Target, the RNA polymerase subunit RPABC3 from Pelagomonadales: MAGVVFQDDFEVAQINPEGAKFEKVNRLVCKGVVYEIEFLIDVNSELFECEEGDKLTVALATSLSVDGVSEAKAIDYARGAKASLLDQFDYAMHGTVYKFEHVKDTKVEAYVSHGGLLARFRGDQRHLKKLKVDAEVYTLLRKGSA

Starting design, a 94-residue minibinder: GEEEALKELFKLVLEELAKLDLDSEESFEITRGTAFSIIFKLSKELGFRPSIAIQAYKVIEEFFKDEEEFIEFRKKNPGEIIEELAEKFKKLKQ

Computed backbone of the complex, before any changes:
Amino acid sequence: MAGVVFQDDFEVAQINPEGAKFEKVNRLVCKGVVYEIEFLIDVNSELFECEEGDKLTVALATSLSVDGVSEAKAIDYARGAKASLLDQFDYAMHGTVYKFEHVKDTKVEAYVSHGGLLARFRGDQRHLKKLKVDAEVYTLLRKGSA
Amino acid sequence: GEEEALKELFKLVLEELAKLDLDSEESFEITRGTAFSIIFKLSKELGFRPSIAIQAYKVIEEFFKDEEEFIEFRKKNPGEIIEELAEKFKKLKQ
């Protein structure tokens, strides 16, 4: 089974709108490009550099394998780097979906914790329904293509 | 060789983790939250396959179970830590 439970494109609207609270951590506040999804994420600012207006592709995955991993470990590793979901992204964190709340009407909020680094998605439940509380996920970011 | 490259990865990972502020529980949680990111970035720069980064993360993750484990980790000599991590990594491949 493909491990991607969420993927969409965003634009960085603000960086640290309430001021930076931790050294080397930036809080990005993003808006969905296609869908009305609000996305907030804390990132290691030394490892992921971006500016307001940048485009991001964001994915949440329960597995980093593209396909075929459950069949044989040796086959998966032999096909290696080209088949890995990690090859498609520039920045990754590992965390847990720890809260999923209904806000109003069909809008929900989903929260992922990566230790002390937070991600929050707010949008229509049809876009976020695959996010399950207590699931471990990899949060993957790529800056927009040139 | 291969073992030397792996130890260099662990050395660089430990150096990056040491740059984080360690004075509070928030510092520990931020370190834990960014550990995979550091390992992924450095593994990519050193030309390792992604599967190696995942396995290296699994080895290092044990030192970040909780703050007490992390404090004990910090008491060890860096050279001893690197050898221990390399040994644990070899056992996972078996």

The site centers on target strand residues Y91, A92, M93 and H94, flanked by L86 on one side and by F22, V25 and L47 on the other. The binder lays its second helix across this largely nonpolar surface, while its third helix reaches the target's L64, L86 and H94. All structures and changes in binding described here come from computation, not experiment. Each step is compared with the reference, the best design so far.

What happens when the binder changes from R to G at position 32 and R to Q at position 49?

Prediction: The score is essentially unchanged, and the starting design remains the reference. Without a side chain, position 32 only grazes the target's G115, where arginine rested. Loop position 49 trades a faint contact with target A78 for one with Y77.

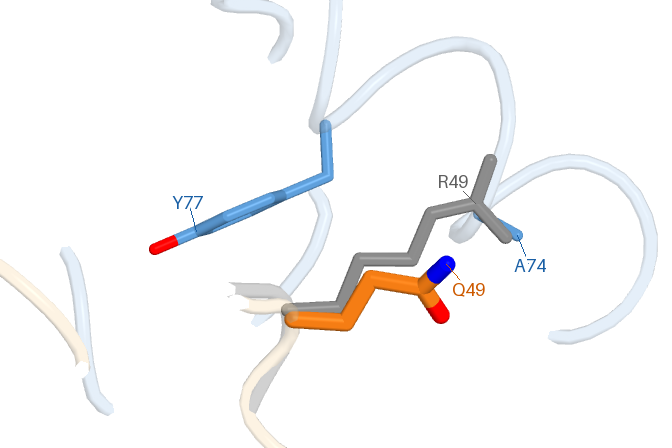
R to Q at position 49 near target A74 and Y77, with the old binder laid onto the new pose, the old side chain gray, the new one orange and target residues blue. The close-ups each come from a single predicted structure, whose polar contacts are dashed; the text goes by what most predictions agree on, which may be fewer bonds.

How does the binder respond to G to F at position 33 and F to I at position 40?

Prediction: The pair ties with the reference. In a shifted pose, the new ring on helix 2 lies against target residues including V25, M93 and L117. However, I40 keeps only target L86, giving up Y91 and A92, so gains and losses may cancel.

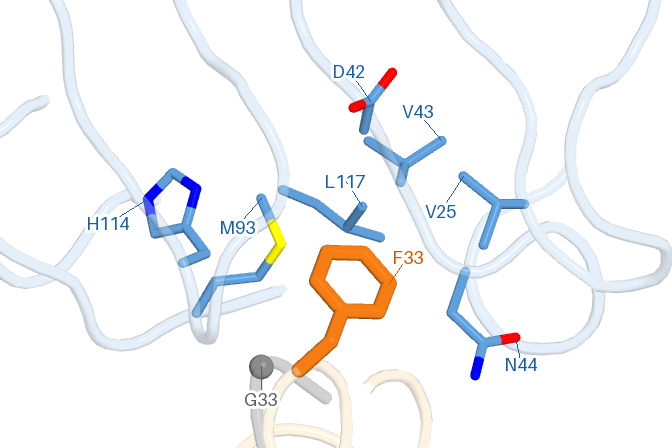
G to F at position 33, with target V25, N44, M93, H114 and L117.

What about I to E at position 30 with S to A at position 37?

Prediction: This design is inferior by the score. Binder I30 covers the target's F22 and V25, whereas glutamate reaches only V25. A37 still touches target Y91 and hydrogen bonds to A92 through its backbone. A charge on a greasy patch is the likelier cost, though neither substitution is tested alone.

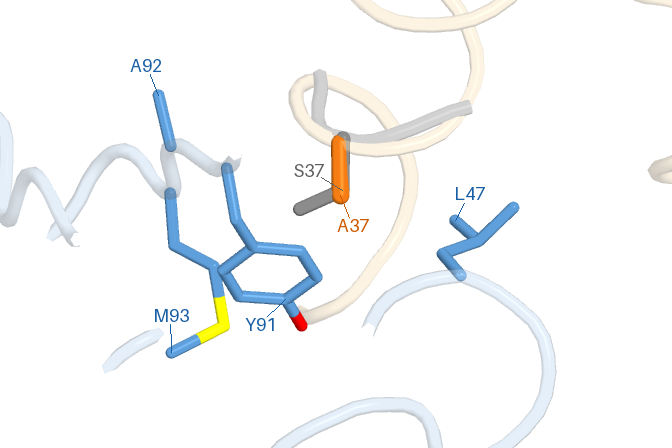
S to A at position 37, with target L47, Y91, A92 and M93.

Next, what comes of F to R at position 40 and S to L at position 51?

Prediction: The score holds level, and the reference stays. R40 leaves the target's Y91 and A92 but hydrogen bonds to the backbone of L86 and F89, perhaps replacing lost packing with polar contacts. Neither residue at binder position 51 makes a lasting contact.

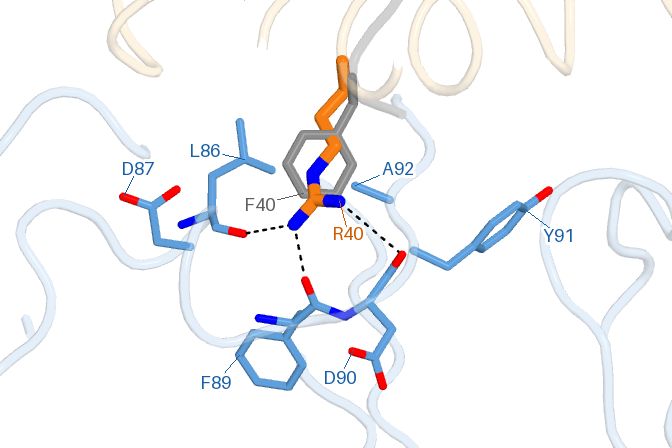
F to R at position 40, with target L86, F89, Y91 and A92.

How do K to E at position 41 and K to D at position 44 fare?

Prediction: They are inferior by the score, and the binder's placement becomes uncertain. In the reference, K41 lies against target L47 and K44 hydrogen bonds to the backbone of target F89. Shorter, acidic side chains plausibly suit neither job, especially near the target's D90.

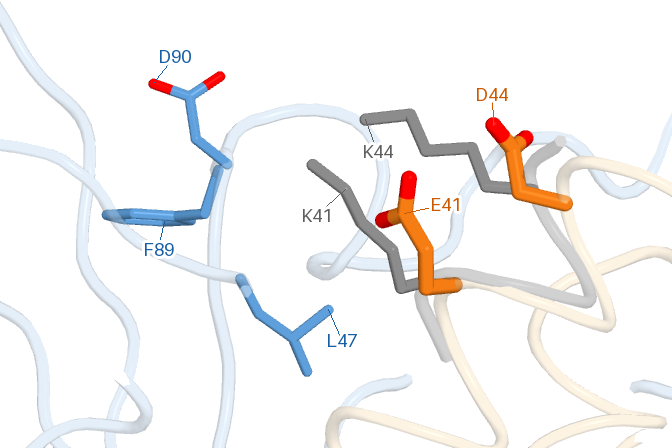
K to E at position 41 and K to D at position 44, with target L47, F89 and D90.

What does L to I at position 20 do?

Prediction: It makes no real difference and is not kept. This binder loop residue only brushes the target's K24 as leucine and has no consistent partner as isoleucine, so little seems to be at stake.

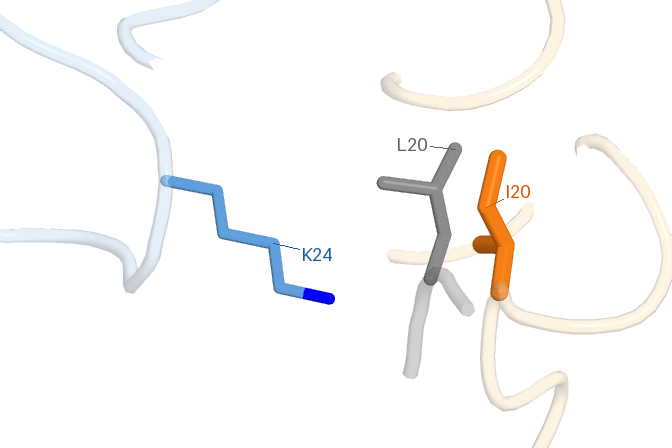
L to I at position 20, with target K24.

And Q to A at position 55?

Prediction: Alanine is superior by the score and enters the reference. Glutamine, on helix 3, has no stable partner, but the methyl group sits against Y77 and A78 on a target helix. Binder F40 also gains contact with target F89 and D90. A small nonpolar side chain probably lets the two surfaces settle closer.

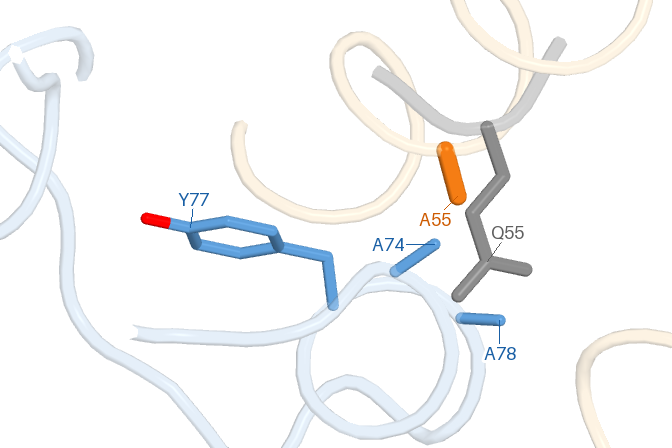
Q to A at position 55, with target A74, Y77 and A78.

What follows from S to A at position 37 plus Y to F at position 57?

Prediction: The result is on a par with the reference, which stands. A37 preserves the contact with target Y91 and the backbone hydrogen bond to A92, neither of which needs a hydroxyl. F57 stays against target H94 but cannot hydrogen bond to it, at no evident cost in this pairing.

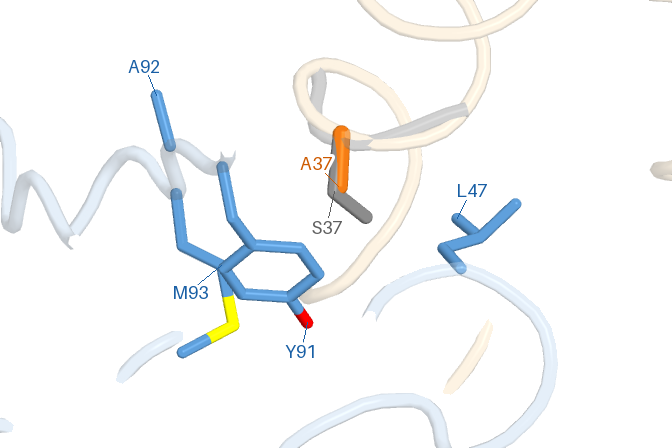
S to A at position 37, with target L47, Y91, A92 and M93.

Where do F to L at position 40 and A to Q at position 55 lead?

Prediction: By the score, the design is far inferior. F40 spans the target's L86 and the stretch from F89 to A92, while leucine reaches only L86. Restoring glutamine gives up the packing against target Y77 and A78. The pose moves, and binder R49 and S51 lose hydrogen bonds to the target backbone. Undoing the earlier gain probably explains part of the drop, and the smaller side chain at 40 may add to it.

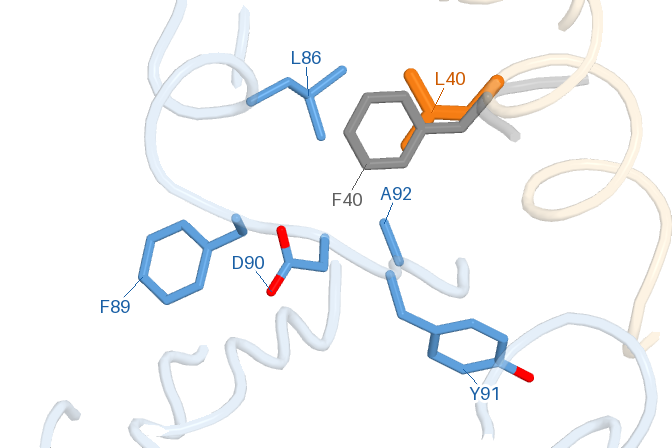
F to L at position 40, with target L86, F89, D90, Y91 and A92.

What is the effect of E to D at position 29 and F to V at position 64?

Prediction: The pair proves superior by the score, and both substitutions carry forward. D29 rests against target G116, where E29 made a backbone hydrogen bond. Binder position 64 stays off the target, while R49 gains packing against target G80. Other contacts disappear, so the interface offers no clear explanation.

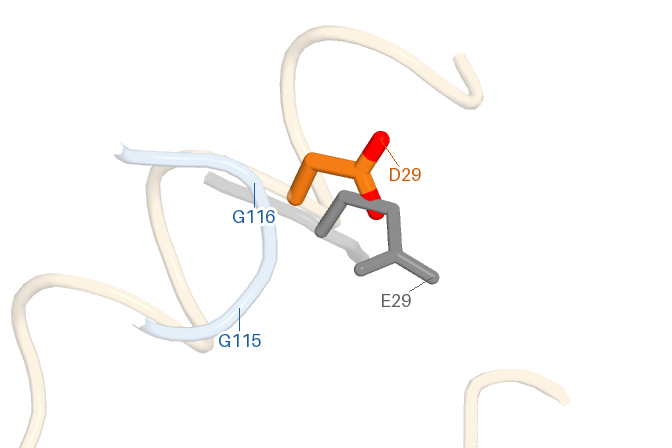
E to D at position 29, with target G115 and G116.

How about K to Q at position 19 together with S to M at position 37?

Prediction: This variant is far inferior by the score, with no reliable pose. Binder K19 only skims target K24, whereas S37 sits close against Y91 and A92. Since alanine fits there, methionine may simply be too large, although the two substitutions are not separated.

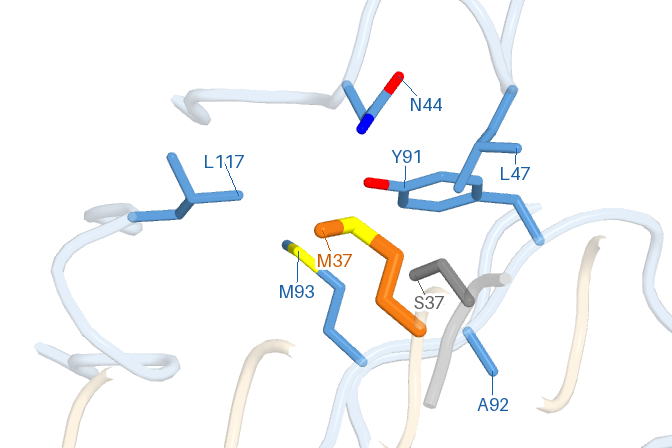
S to M at position 37, with target N44, L47, Y91, A92, M93 and L117.

What happens with L to Q at position 20?

Prediction: The score is about the same, so the reference is retained. Glutamine swaps a glancing contact with target K24 for equally light ones with N44 and E46, as suits a position at the interface's edge.

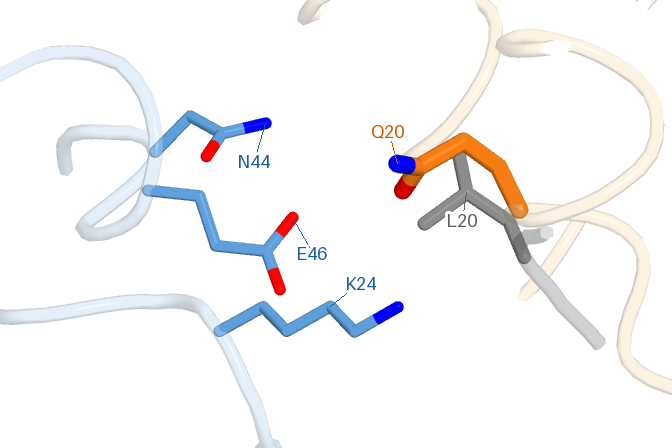
L to Q at position 20, with target K24, N44 and E46.

What does Y to F at position 57 do by itself?

Prediction: Phenylalanine is inferior by the score. The ring still meets the target's H94, but the hydrogen bond goes with the hydroxyl. That bond appears useful here, although its loss went unpenalized alongside A37 in an earlier reference.

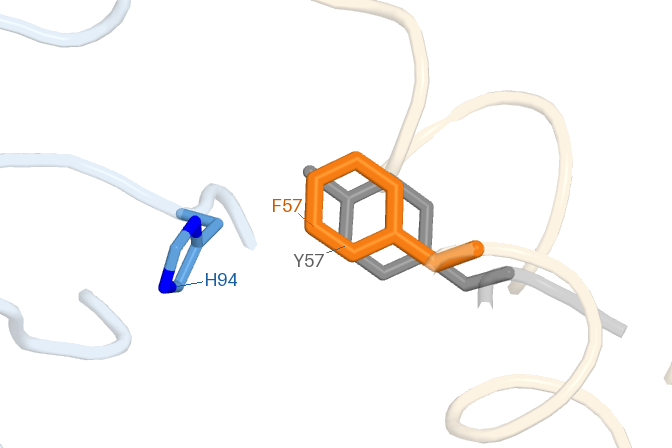
Y to F at position 57, with target H94.

What results from I to A at position 54 and K to V at position 93?

Prediction: The combination is inferior by the score. Binder I54 fills the space between target L64, Y77 and L86, which alanine scarcely reaches, and neighboring A55 loses Y77 too. V93, on helix 5, keeps lysine's contacts with target A78 and R79. Lost nonpolar bulk at 54 is therefore the more likely cause.

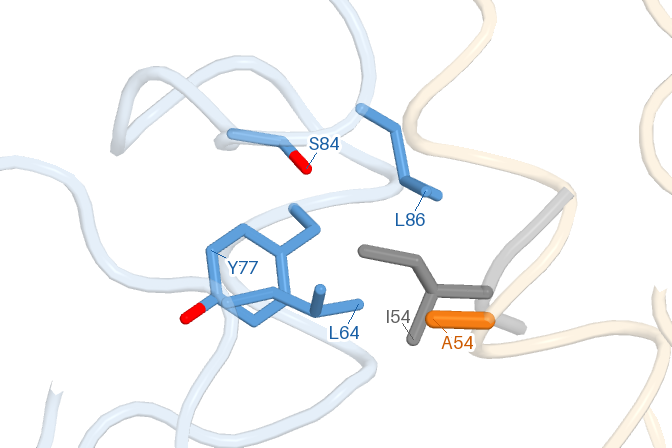
I to A at position 54, with target L64, Y77, S84 and L86.

How does the binder do with L to Q at position 20 and R to K at position 32?

Prediction: It is superior by the score and becomes the reference. K32 lies against target G115 as arginine did, and Q20 remains peripheral. Elsewhere, binder T34 now hydrogen bonds to target N44, and binder E61 is no longer close to the like-charged target E136. Q20 alone was neutral on the same reference, which points to lysine or the combination, perhaps acting through these small rearrangements.

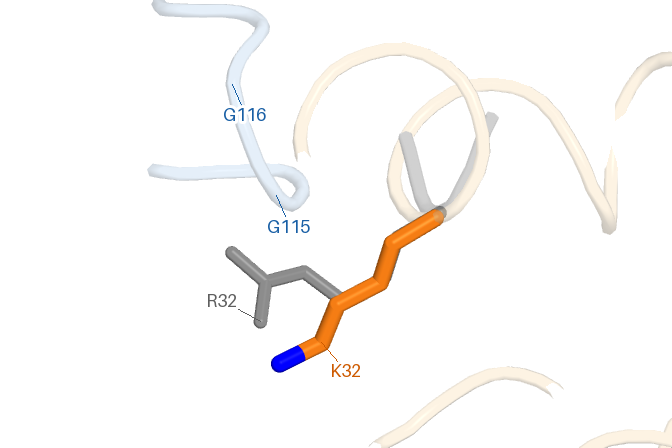
R to K at position 32, with target G115 and G116.

In this setting, what comes of Y to F at position 57?

Prediction: The score again rates it inferior, and tyrosine stays. The hydrogen bond to target H94 vanishes, as does the one from binder K44 to the backbone of target D90. This supports a role for the hydroxyl, if one that depends on context.

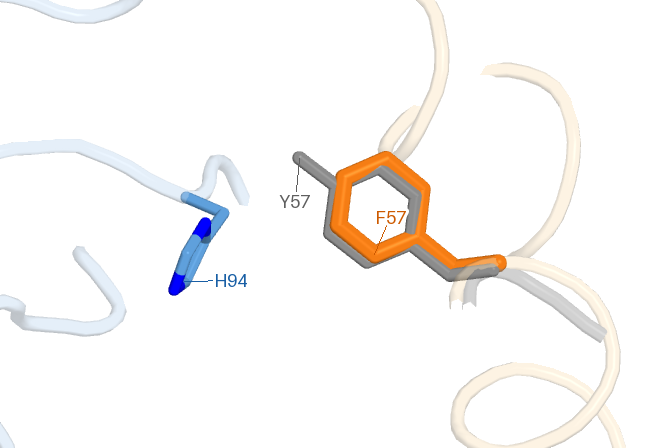
Y to F at position 57, with target H94.

The best design combines Q20, D29, K32, A55 and V64. It is far superior to the start by the score, with a confidently predicted interface.

Final design: GEEEALKELFKLVLEELAKQDLDSEESFDITKGTAFSIIFKLSKELGFRPSIAIAAYKVIEEFVKDEEEFIEFRKKNPGEIIEELAEKFKKLKQ

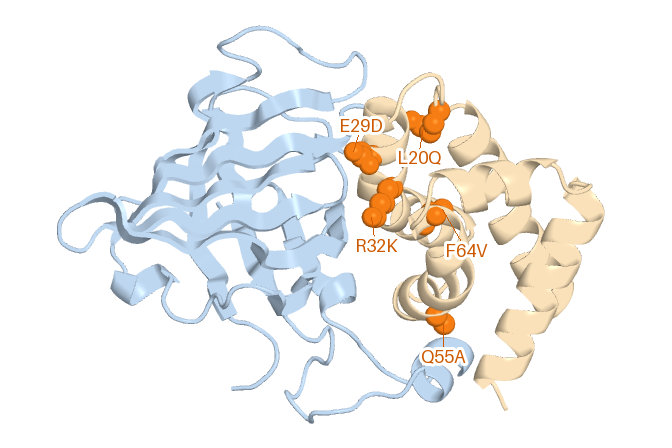
The final complex, with the target pale blue, the binder pale orange and side chains that differ from the start as orange spheres.

For this target, the predictions favor a nonpolar interface carried by binder helices 2 and 3. On helix 2, I30 covers target F22 and V25, while F36 and F40 lie over the L86 and A92 region. F40 makes the broadest contact of the residues tried there, though isoleucine and arginine are tolerated in particular pairings. Position 37 appears to need a small side chain, and lysines suit 32, 41 and 44. On helix 3, the predictions favor nonpolar bulk at 54, alanine at 55 against target Y77 and A78, and tyrosine at 57 to hydrogen bond with target H94.

They disfavor glutamine at 55 and, usually, phenylalanine at 57. On evidence from paired substitutions only, they also argue against acids at 30, 41 and 44, a large residue at 37, leucine at 40 and a small residue at 54.